The target is a DUF2007 domain-containing protein from Verrucomicrobiota.

Target sequence: MQEVYRHHDSSSIGLIDGILRESGIPTLVKNWTGGNITEIPIPSLYPSIHVLEDAQADEAKRIIEEYLHQDTKELPEWTCPNCHNTVDGYLSECWSCQTER

Starting nanobody, numbered sequentially along the chain: QVQLVESGGGSAQPGGSLRLSCAVSGSSIFPLSMGWFRQAPGKQRELVARIKFYDDEINYADSVKGRFTISRDNGWNTVYLQSNSLKPEDSAVYYCNVVAIDYETHKPGVYWGQGTQVTVSS

Predicted starting complex, target first:
């Protein structure tokens, strides 16, 4: 069993859990009410989605990323003016040398 | 908060091997890619190897191609660097990094480990 997603918002957890189950990935959600227990953030108490079989964690992560990042994933890559590496479009500075776009 | 735990550094003979590992924990992030950078004294930090989890796109520095291999786990939380045919010029502090979405800030970010020393004797 492996955690694939964690968020304080129970609505986000329920939606993503539903997407994974509809895709044929069996899950367990832990701490369904954890985000509602305290006003101080305690990330270890956040609701979390776990895949029952570790081998499905990779597929689950891809599904989650596609759902959460569809628009930012489509942003065009850019070339760092300092080190000339290709940088993902959602980043505002180079991952290699931290030069701004 | 986000924590990067590095292991596997140390000393090697020329032609030897080391396997570096880095595990990320952070209950409010979704990792997108991880990588290894290195910095020798008096030099700028440079990329060694990087992997994007979604599609396994890998980038290597030219100086390590064919000698180093980056790999990752199925949970997008751990990256490994198999460092073979080590040379004295590979001696440096090796830093793990992770590019991730932080859902509390709603922004992508880059997080760094504390570094692990790799020393290849001459």
């Amino acid at each position: 069993m492996q955690e694939v997603y964690r968020h304080h918002d129970s609505s986000s957890i329920g939606l993503i859990d539903g997407i994974l189950r509809e895709s044929g990935i069996p899950t367990l959600v832990k701490n369904w009410t954890g985000g509602n227990i305290t006003e101080i953030p305690i990330p270890s108490l956040y609701p979390s989605i776990h895949v029952l079989e570790d081998a499905q964690a990779d597929e689950a992560k891809r599904i989650i990323e596609e759902y959460l990042h569809q628009d930012t994933k489509e942003l065009p890559e850019w070339t760092c003016p300092n080190c000339h590496n290709t940088v993902d479009g959602y980043l505002s500075e180079c991952w290699s040398c931290q030069t701004e776009r | 908060q986000v924590q990067l735990v590095e292991s596997g550094g140390g000393s090697a003979q020329p032609g030897g091997s080391l396997r570096l590992s880095c595990a990320v924990s952070g209950s409010s992030i979704f990792p997108l890619s991880m990588g290894w950078f290195r910095q020798a004294p008096g030099k700028q930090r440079e990329l060694v190897a990087r992997i994007k989890f979604y599609d396994d796109e890998i980038n290597y520095a030219d100086s390590v191609k064919g000698r180093f291999t980056i790999s990752r786990d199925n949970g997008w939380n751990t990256v490994y660097l198999q460092s073979n045919s080590l040379k004295p010029e590979d001696s440096a502090v090796y830093y793990c990094n992770v590019v991730a979405i932080d859902y509390e800030t709603h922004k992508p970010g880059v997080y760094w480990g504390q570094g692990t020393q790799v020393t290849v004797s001459s």

All structures and binding changes below were computed by a model that judged predicted interfaces, and none was measured.

The first mutant, L32K in CDR1, was predicted to be deleterious. The leucine had rested against target E65 and Y90, whereas the lysine mutant could not be placed reliably. Although lysine might seem a natural partner for glutamate, the site probably favored a nonpolar side chain beside the tyrosine ring. The starting nanobody remained the template.

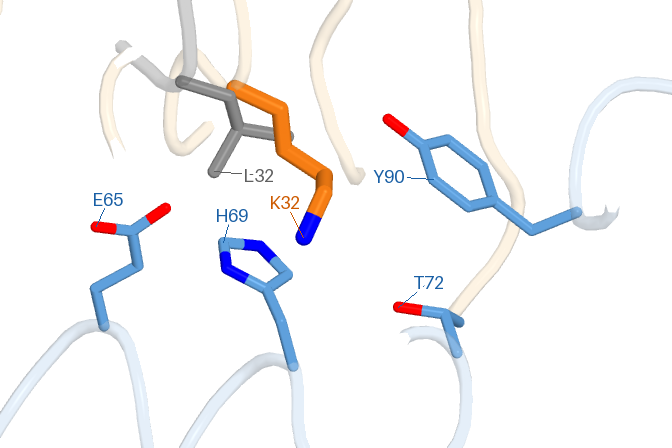
L32K near target E65, H69 and Y90, with the old side chain gray, the new one orange and target residues blue. Throughout, dashed lines are the polar contacts of just the one model drawn; the text goes by what most predictions agree on, which may be fewer bonds.

Combining L32N with V99D in CDR3 made binding much less likely, by the model. Binder L32 had touched target E65 and Y90, and V99 had touched target L91. No dependable complex emerged. Polar groups are costly to bury against hydrophobic surfaces, which may explain the loss, but neither mutation could be blamed individually. Both were dropped.

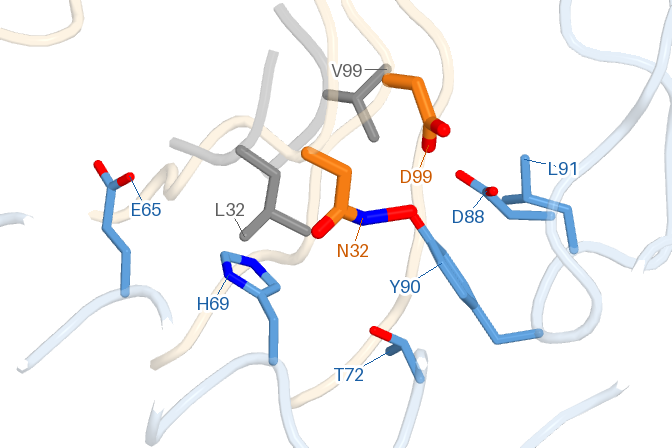
L32N and V99D with target E65, Y90 and L91.

K52L, in CDR2, was predicted to be strongly deleterious and was discarded. The lysine had formed a salt bridge with target D88, which an uncharged leucine cannot do. The mutant's binding mode was uncertain, but the result suggested that this charge pair helped anchor the nanobody.

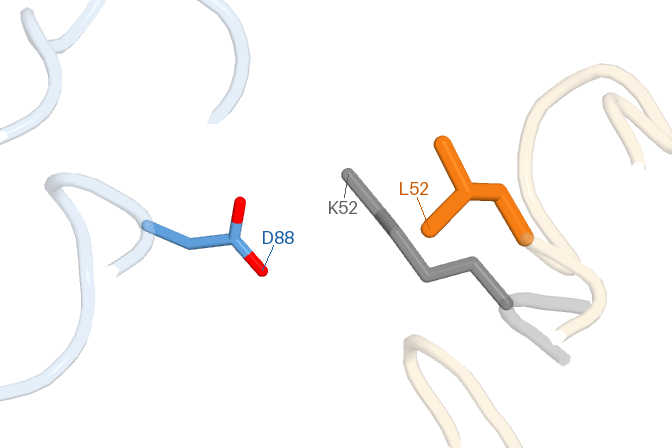
K52L beside target D88.

With R50F, also in CDR2, the model judged the nanobody less likely to bind, and the template stayed unchanged. The arginine had lain against target W95, and the mutant yielded no trustworthy arrangement. Arginine's flat, positive tip can interact favorably with a tryptophan ring, so a neutral aromatic group may have been an incomplete substitute.

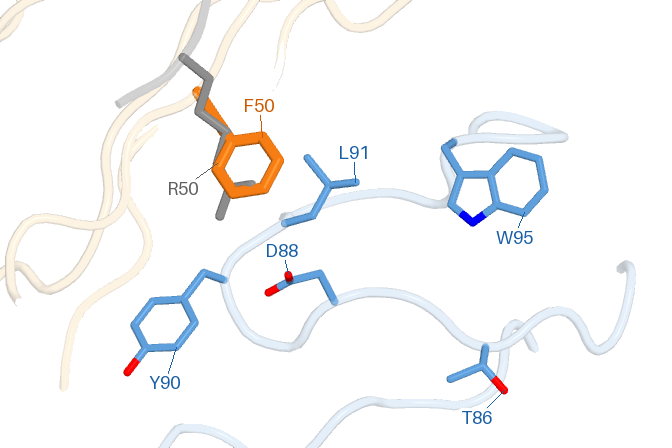
R50F with target D88, L91 and W95.

The CDR3 mutation P108V was predicted to be beneficial. Proline had contacted target Y90 and L91, while valine touched only Y90. Elsewhere, binder L47 took over from F37 against target S96. These contacts did not explain the gain, though releasing proline's backbone constraint may have let the loop settle differently. This mutant became the template.

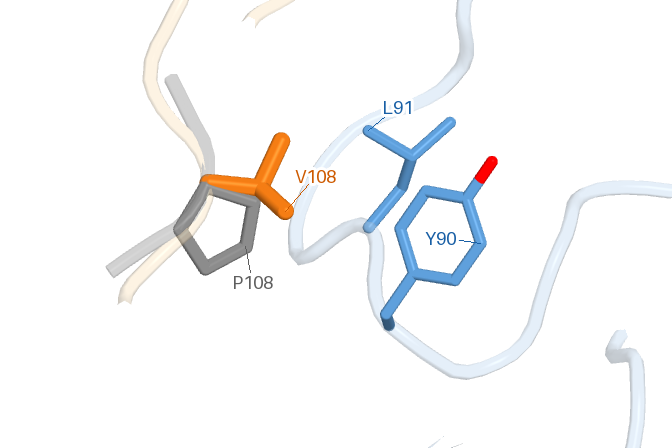
P108V next to target Y90 and L91.

On that template, L32Y made predicted binding far less likely and was rejected. Leucine had fitted against target E65 and Y90, but the model could not settle on a pose with tyrosine. The larger, rigid ring may have been too bulky for the space.

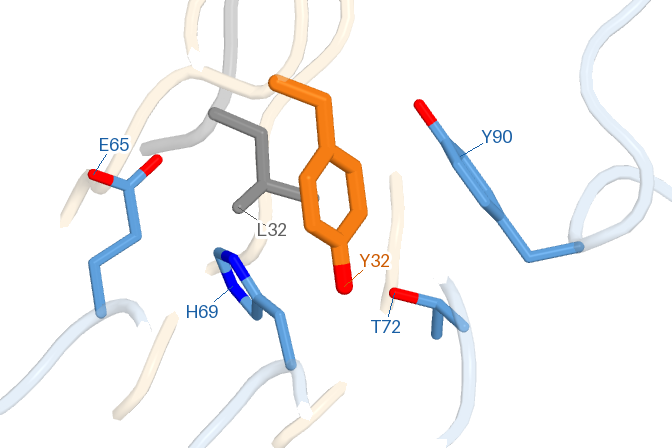
L32Y among target E65, H69, T72 and Y90.

S27Y in CDR1 came out neutral in the prediction. Serine had only grazed target R6, P43 and S44, whereas tyrosine leaned on P43 and Y46. Meanwhile, binder Y54 traded its hydrogen bond with target E66 for one with Y90, and binder L32 lost target E65. Such shifts may have offset the added packing. Serine was retained.

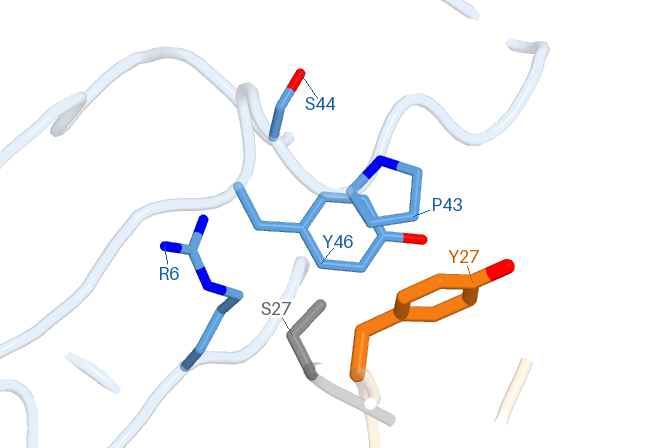
S27Y with target R6, P43, S44 and Y46.

The model rated V108I strongly deleterious, so valine stayed. Both side chains contacted target Y90, leaving no obvious local explanation. Farther away, binder Y54 lost its hydrogen bond and packing with target E66, and binder N74 lost a backbone hydrogen bond with target D58. The extra carbon may have shifted how the whole nanobody sat.

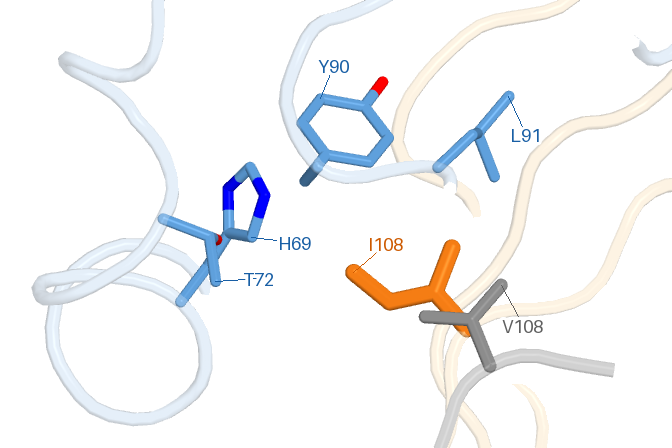
V108I near target H69, T72, Y90 and L91.

F30W in CDR1 and V110I in CDR3 were together predicted to be beneficial. Tryptophan kept phenylalanine's contacts with K61, I64 and E65 on the target helix, reached H69, and hydrogen-bonded to E65, as a phenyl ring cannot. Isoleucine rested against target E93, which the shorter valine had only brushed. A salt bridge also appeared between binder D56 and target R62. This comparison could not divide the credit, and both mutations entered the template.

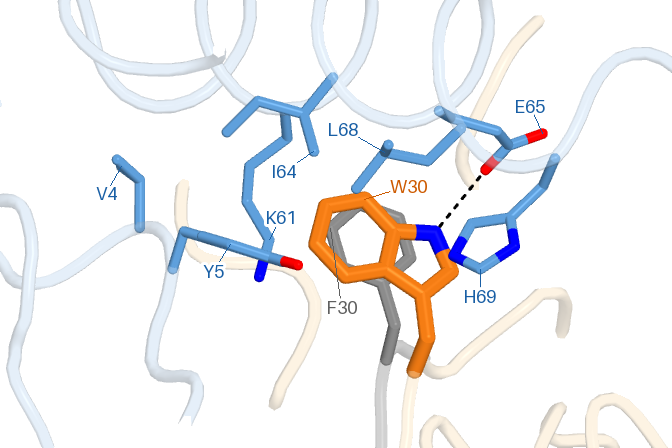
F30W with target K61, I64, E65 and H69.

Y103L in CDR3 made the nanobody more likely to bind, by the model, and was carried forward. Tyrosine had contacted target Y5, while leucine reached Y5, H7 and L68. Binder W30 also gained target Y5 and L68 while leaving H69. The smaller, branched side chain plausibly allowed a snugger hydrophobic cluster, outweighing losses such as a salt bridge between binder R50 and target D88.

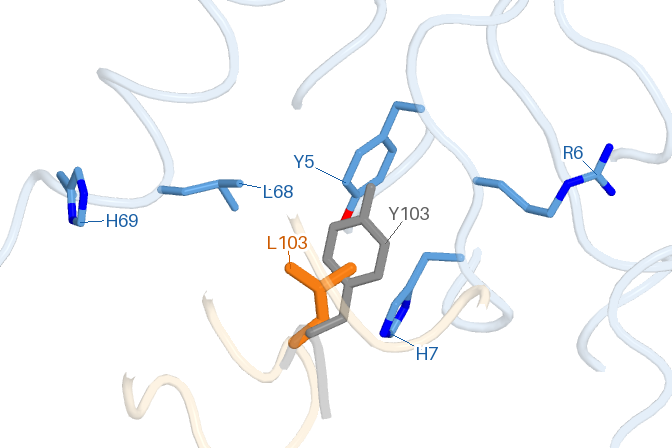
Y103L among target Y5, H7 and L68.

Shortening the neighboring acid through E104D was predicted to be neutral. Aspartate preserved glutamate's hydrogen bonds to target H7 and H8 but gave up the packing against H8, which apparently contributed little. The template kept glutamate.

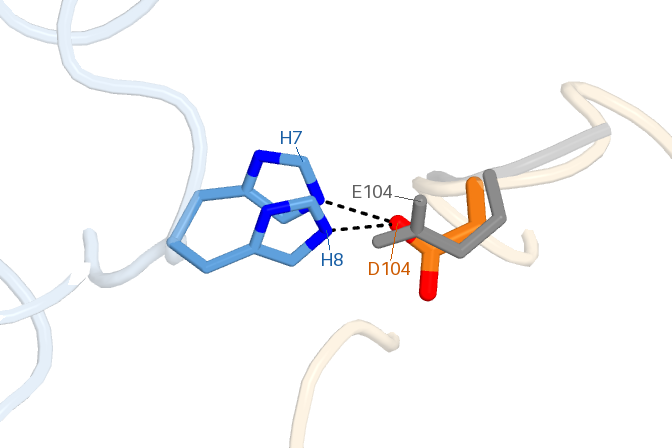
E104D beside target H7 and H8.

The reversion W30F left predicted binding about the same. Phenylalanine still covered target K61, I64, E65 and L68, without tryptophan's contact with Y5 or hydrogen bond to E65. Aromatic packing therefore seemed sufficient. This hinted that V110I had mattered in the earlier pair, although the background had since changed. W30 stayed in the template.

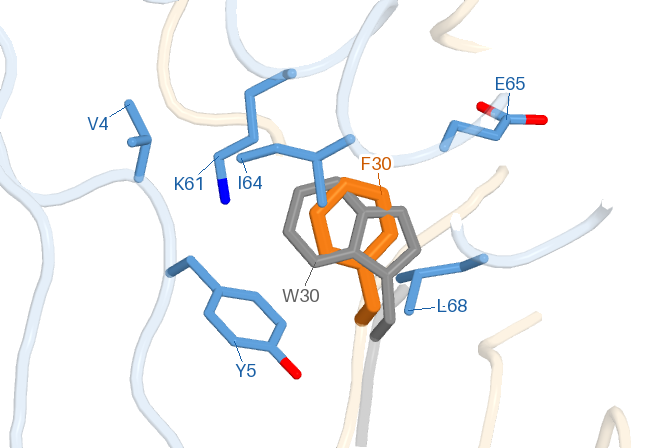
W30F with target Y5, K61, I64, E65 and L68.

A mutant pairing P31I in CDR1 with Y54I in CDR2 was predicted to be deleterious and was set aside. Proline had skimmed target E65, and I31 made no lasting contact. Binder Y54 had lain along target R62, E65 and E66, hydrogen-bonding to E66, whereas I54 touched K61, R62 and E65. The salt bridge from binder R72 to target D58 also disappeared. Lost polar contacts or an altered CDR1 shape could have been responsible.

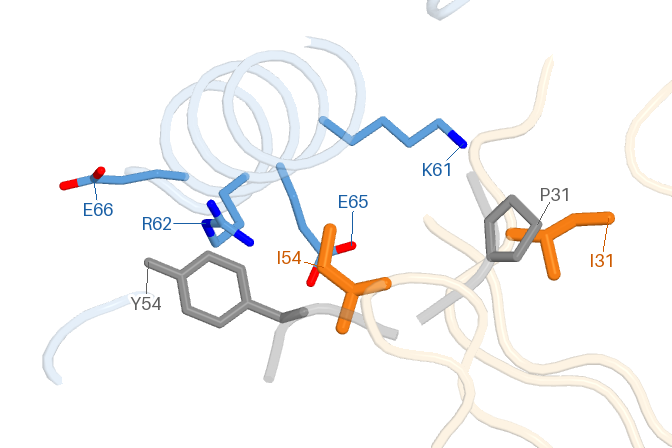
P31I and Y54I near target K61, R62, E65 and E66.

Y54R alone lowered the modelled likelihood of binding, so tyrosine was kept. Arginine maintained the contacts with target R62 and E65, hydrogen-bonded to the R62 backbone, and replaced the hydrogen bond to E66 with a salt bridge. These contacts did not account for the loss. Perhaps a rigid ring suited the helix surface better than a flexible, charged chain.

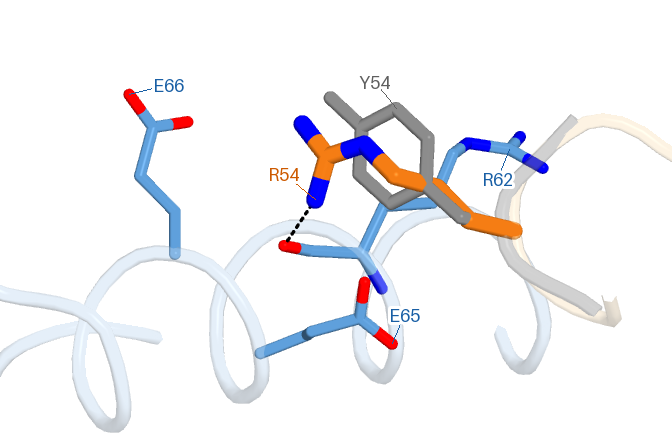
Y54R with target R62, E65 and E66.

For R50W, the prediction was strongly deleterious, and the mutation was not adopted. Arginine had contacted target W95, but the tryptophan mutant could not be positioned with any certainty. Taken with R50F, this suggested that the site needed arginine's charge or flexibility more than an aromatic surface.

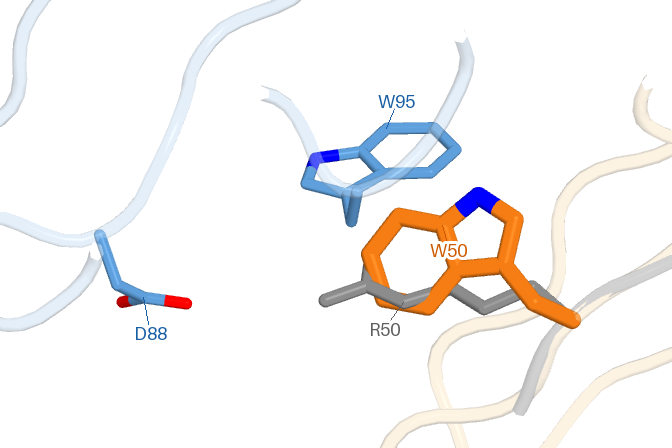
R50W laid onto the template's pose, with target D88 and W95.

L32Y was tried again on the updated template and was predicted to be strongly deleterious. Leucine now touched target H69 as well as E65 and Y90, and tyrosine again gave no reliable complex. The intervening mutations had apparently made no room for a ring, and leucine remained.

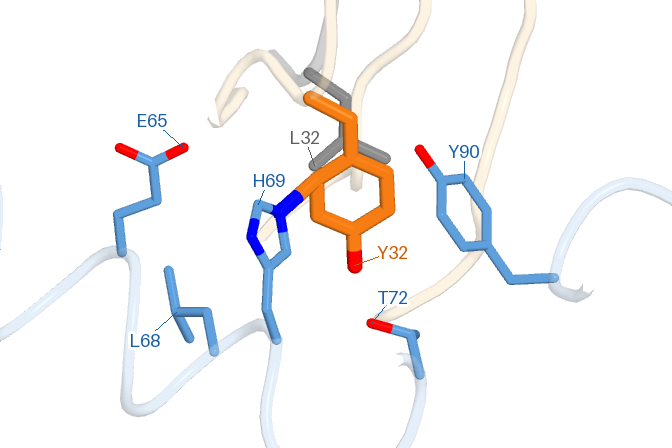
L32Y near target E65, L68, H69 and Y90.

V108Y was neutral by the model and was not retained. Tyrosine kept valine's contact with target Y90 and added packing and hydrogen bonds with H69 and T72. Elsewhere, binder R50 regained its salt bridge with target D88, while binder I101 lost target H69 and binder N59 lost target W95. Gains and losses may have cancelled. Since tyrosine was tolerated, size alone could not explain the V108I result.

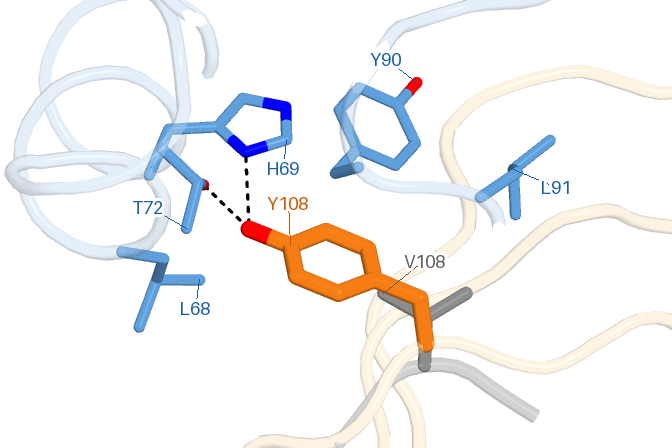
V108Y with target H69, T72 and Y90.

The best design overall carried F30W, Y103L, P108V and V110I. The model judged it far more likely to bind than the starting nanobody, with moderate confidence in the interface.

Final sequence: QVQLVESGGGSAQPGGSLRLSCAVSGSSIWPLSMGWFRQAPGKQRELVARIKFYDDEINYADSVKGRFTISRDNGWNTVYLQSNSLKPEDSAVYYCNVVAIDLETHKVGIYWGQGTQVTVSS

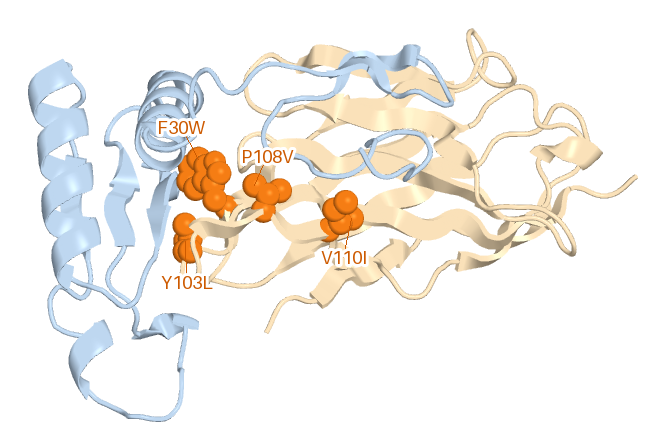
The final complex, with the target pale blue, the binder pale orange and the side chains changed from the start shown as orange spheres.

Against this target, the predictions favored a binder that covered the helix around K61 to H69 and also held the loop around D88 to W95. Along the helix, they favored an aromatic residue at binder position 30, either tryptophan or phenylalanine, and tyrosine at 54. Leucine suited binder position 32, between target E65, H69 and Y90, and position 103, against target Y5, H7 and L68. On the loop, they favored binder K52 paired with target D88, binder R50 against target W95 and binder V108 against target Y90, with less direct support for binder I110 beside target E93. Either acid at binder position 104 served target H7 and H8.

The binder changes to avoid, by the model, were lysine or tyrosine at 32, aromatic rings at 50, leucine at 52, arginine at 54 and isoleucine at 108, as well as L32N with V99D and P31I with Y54I. Tyrosine at 27 or 108 added local contacts without improving predicted binding, so a new contact was best judged together with what shifted elsewhere in the interface.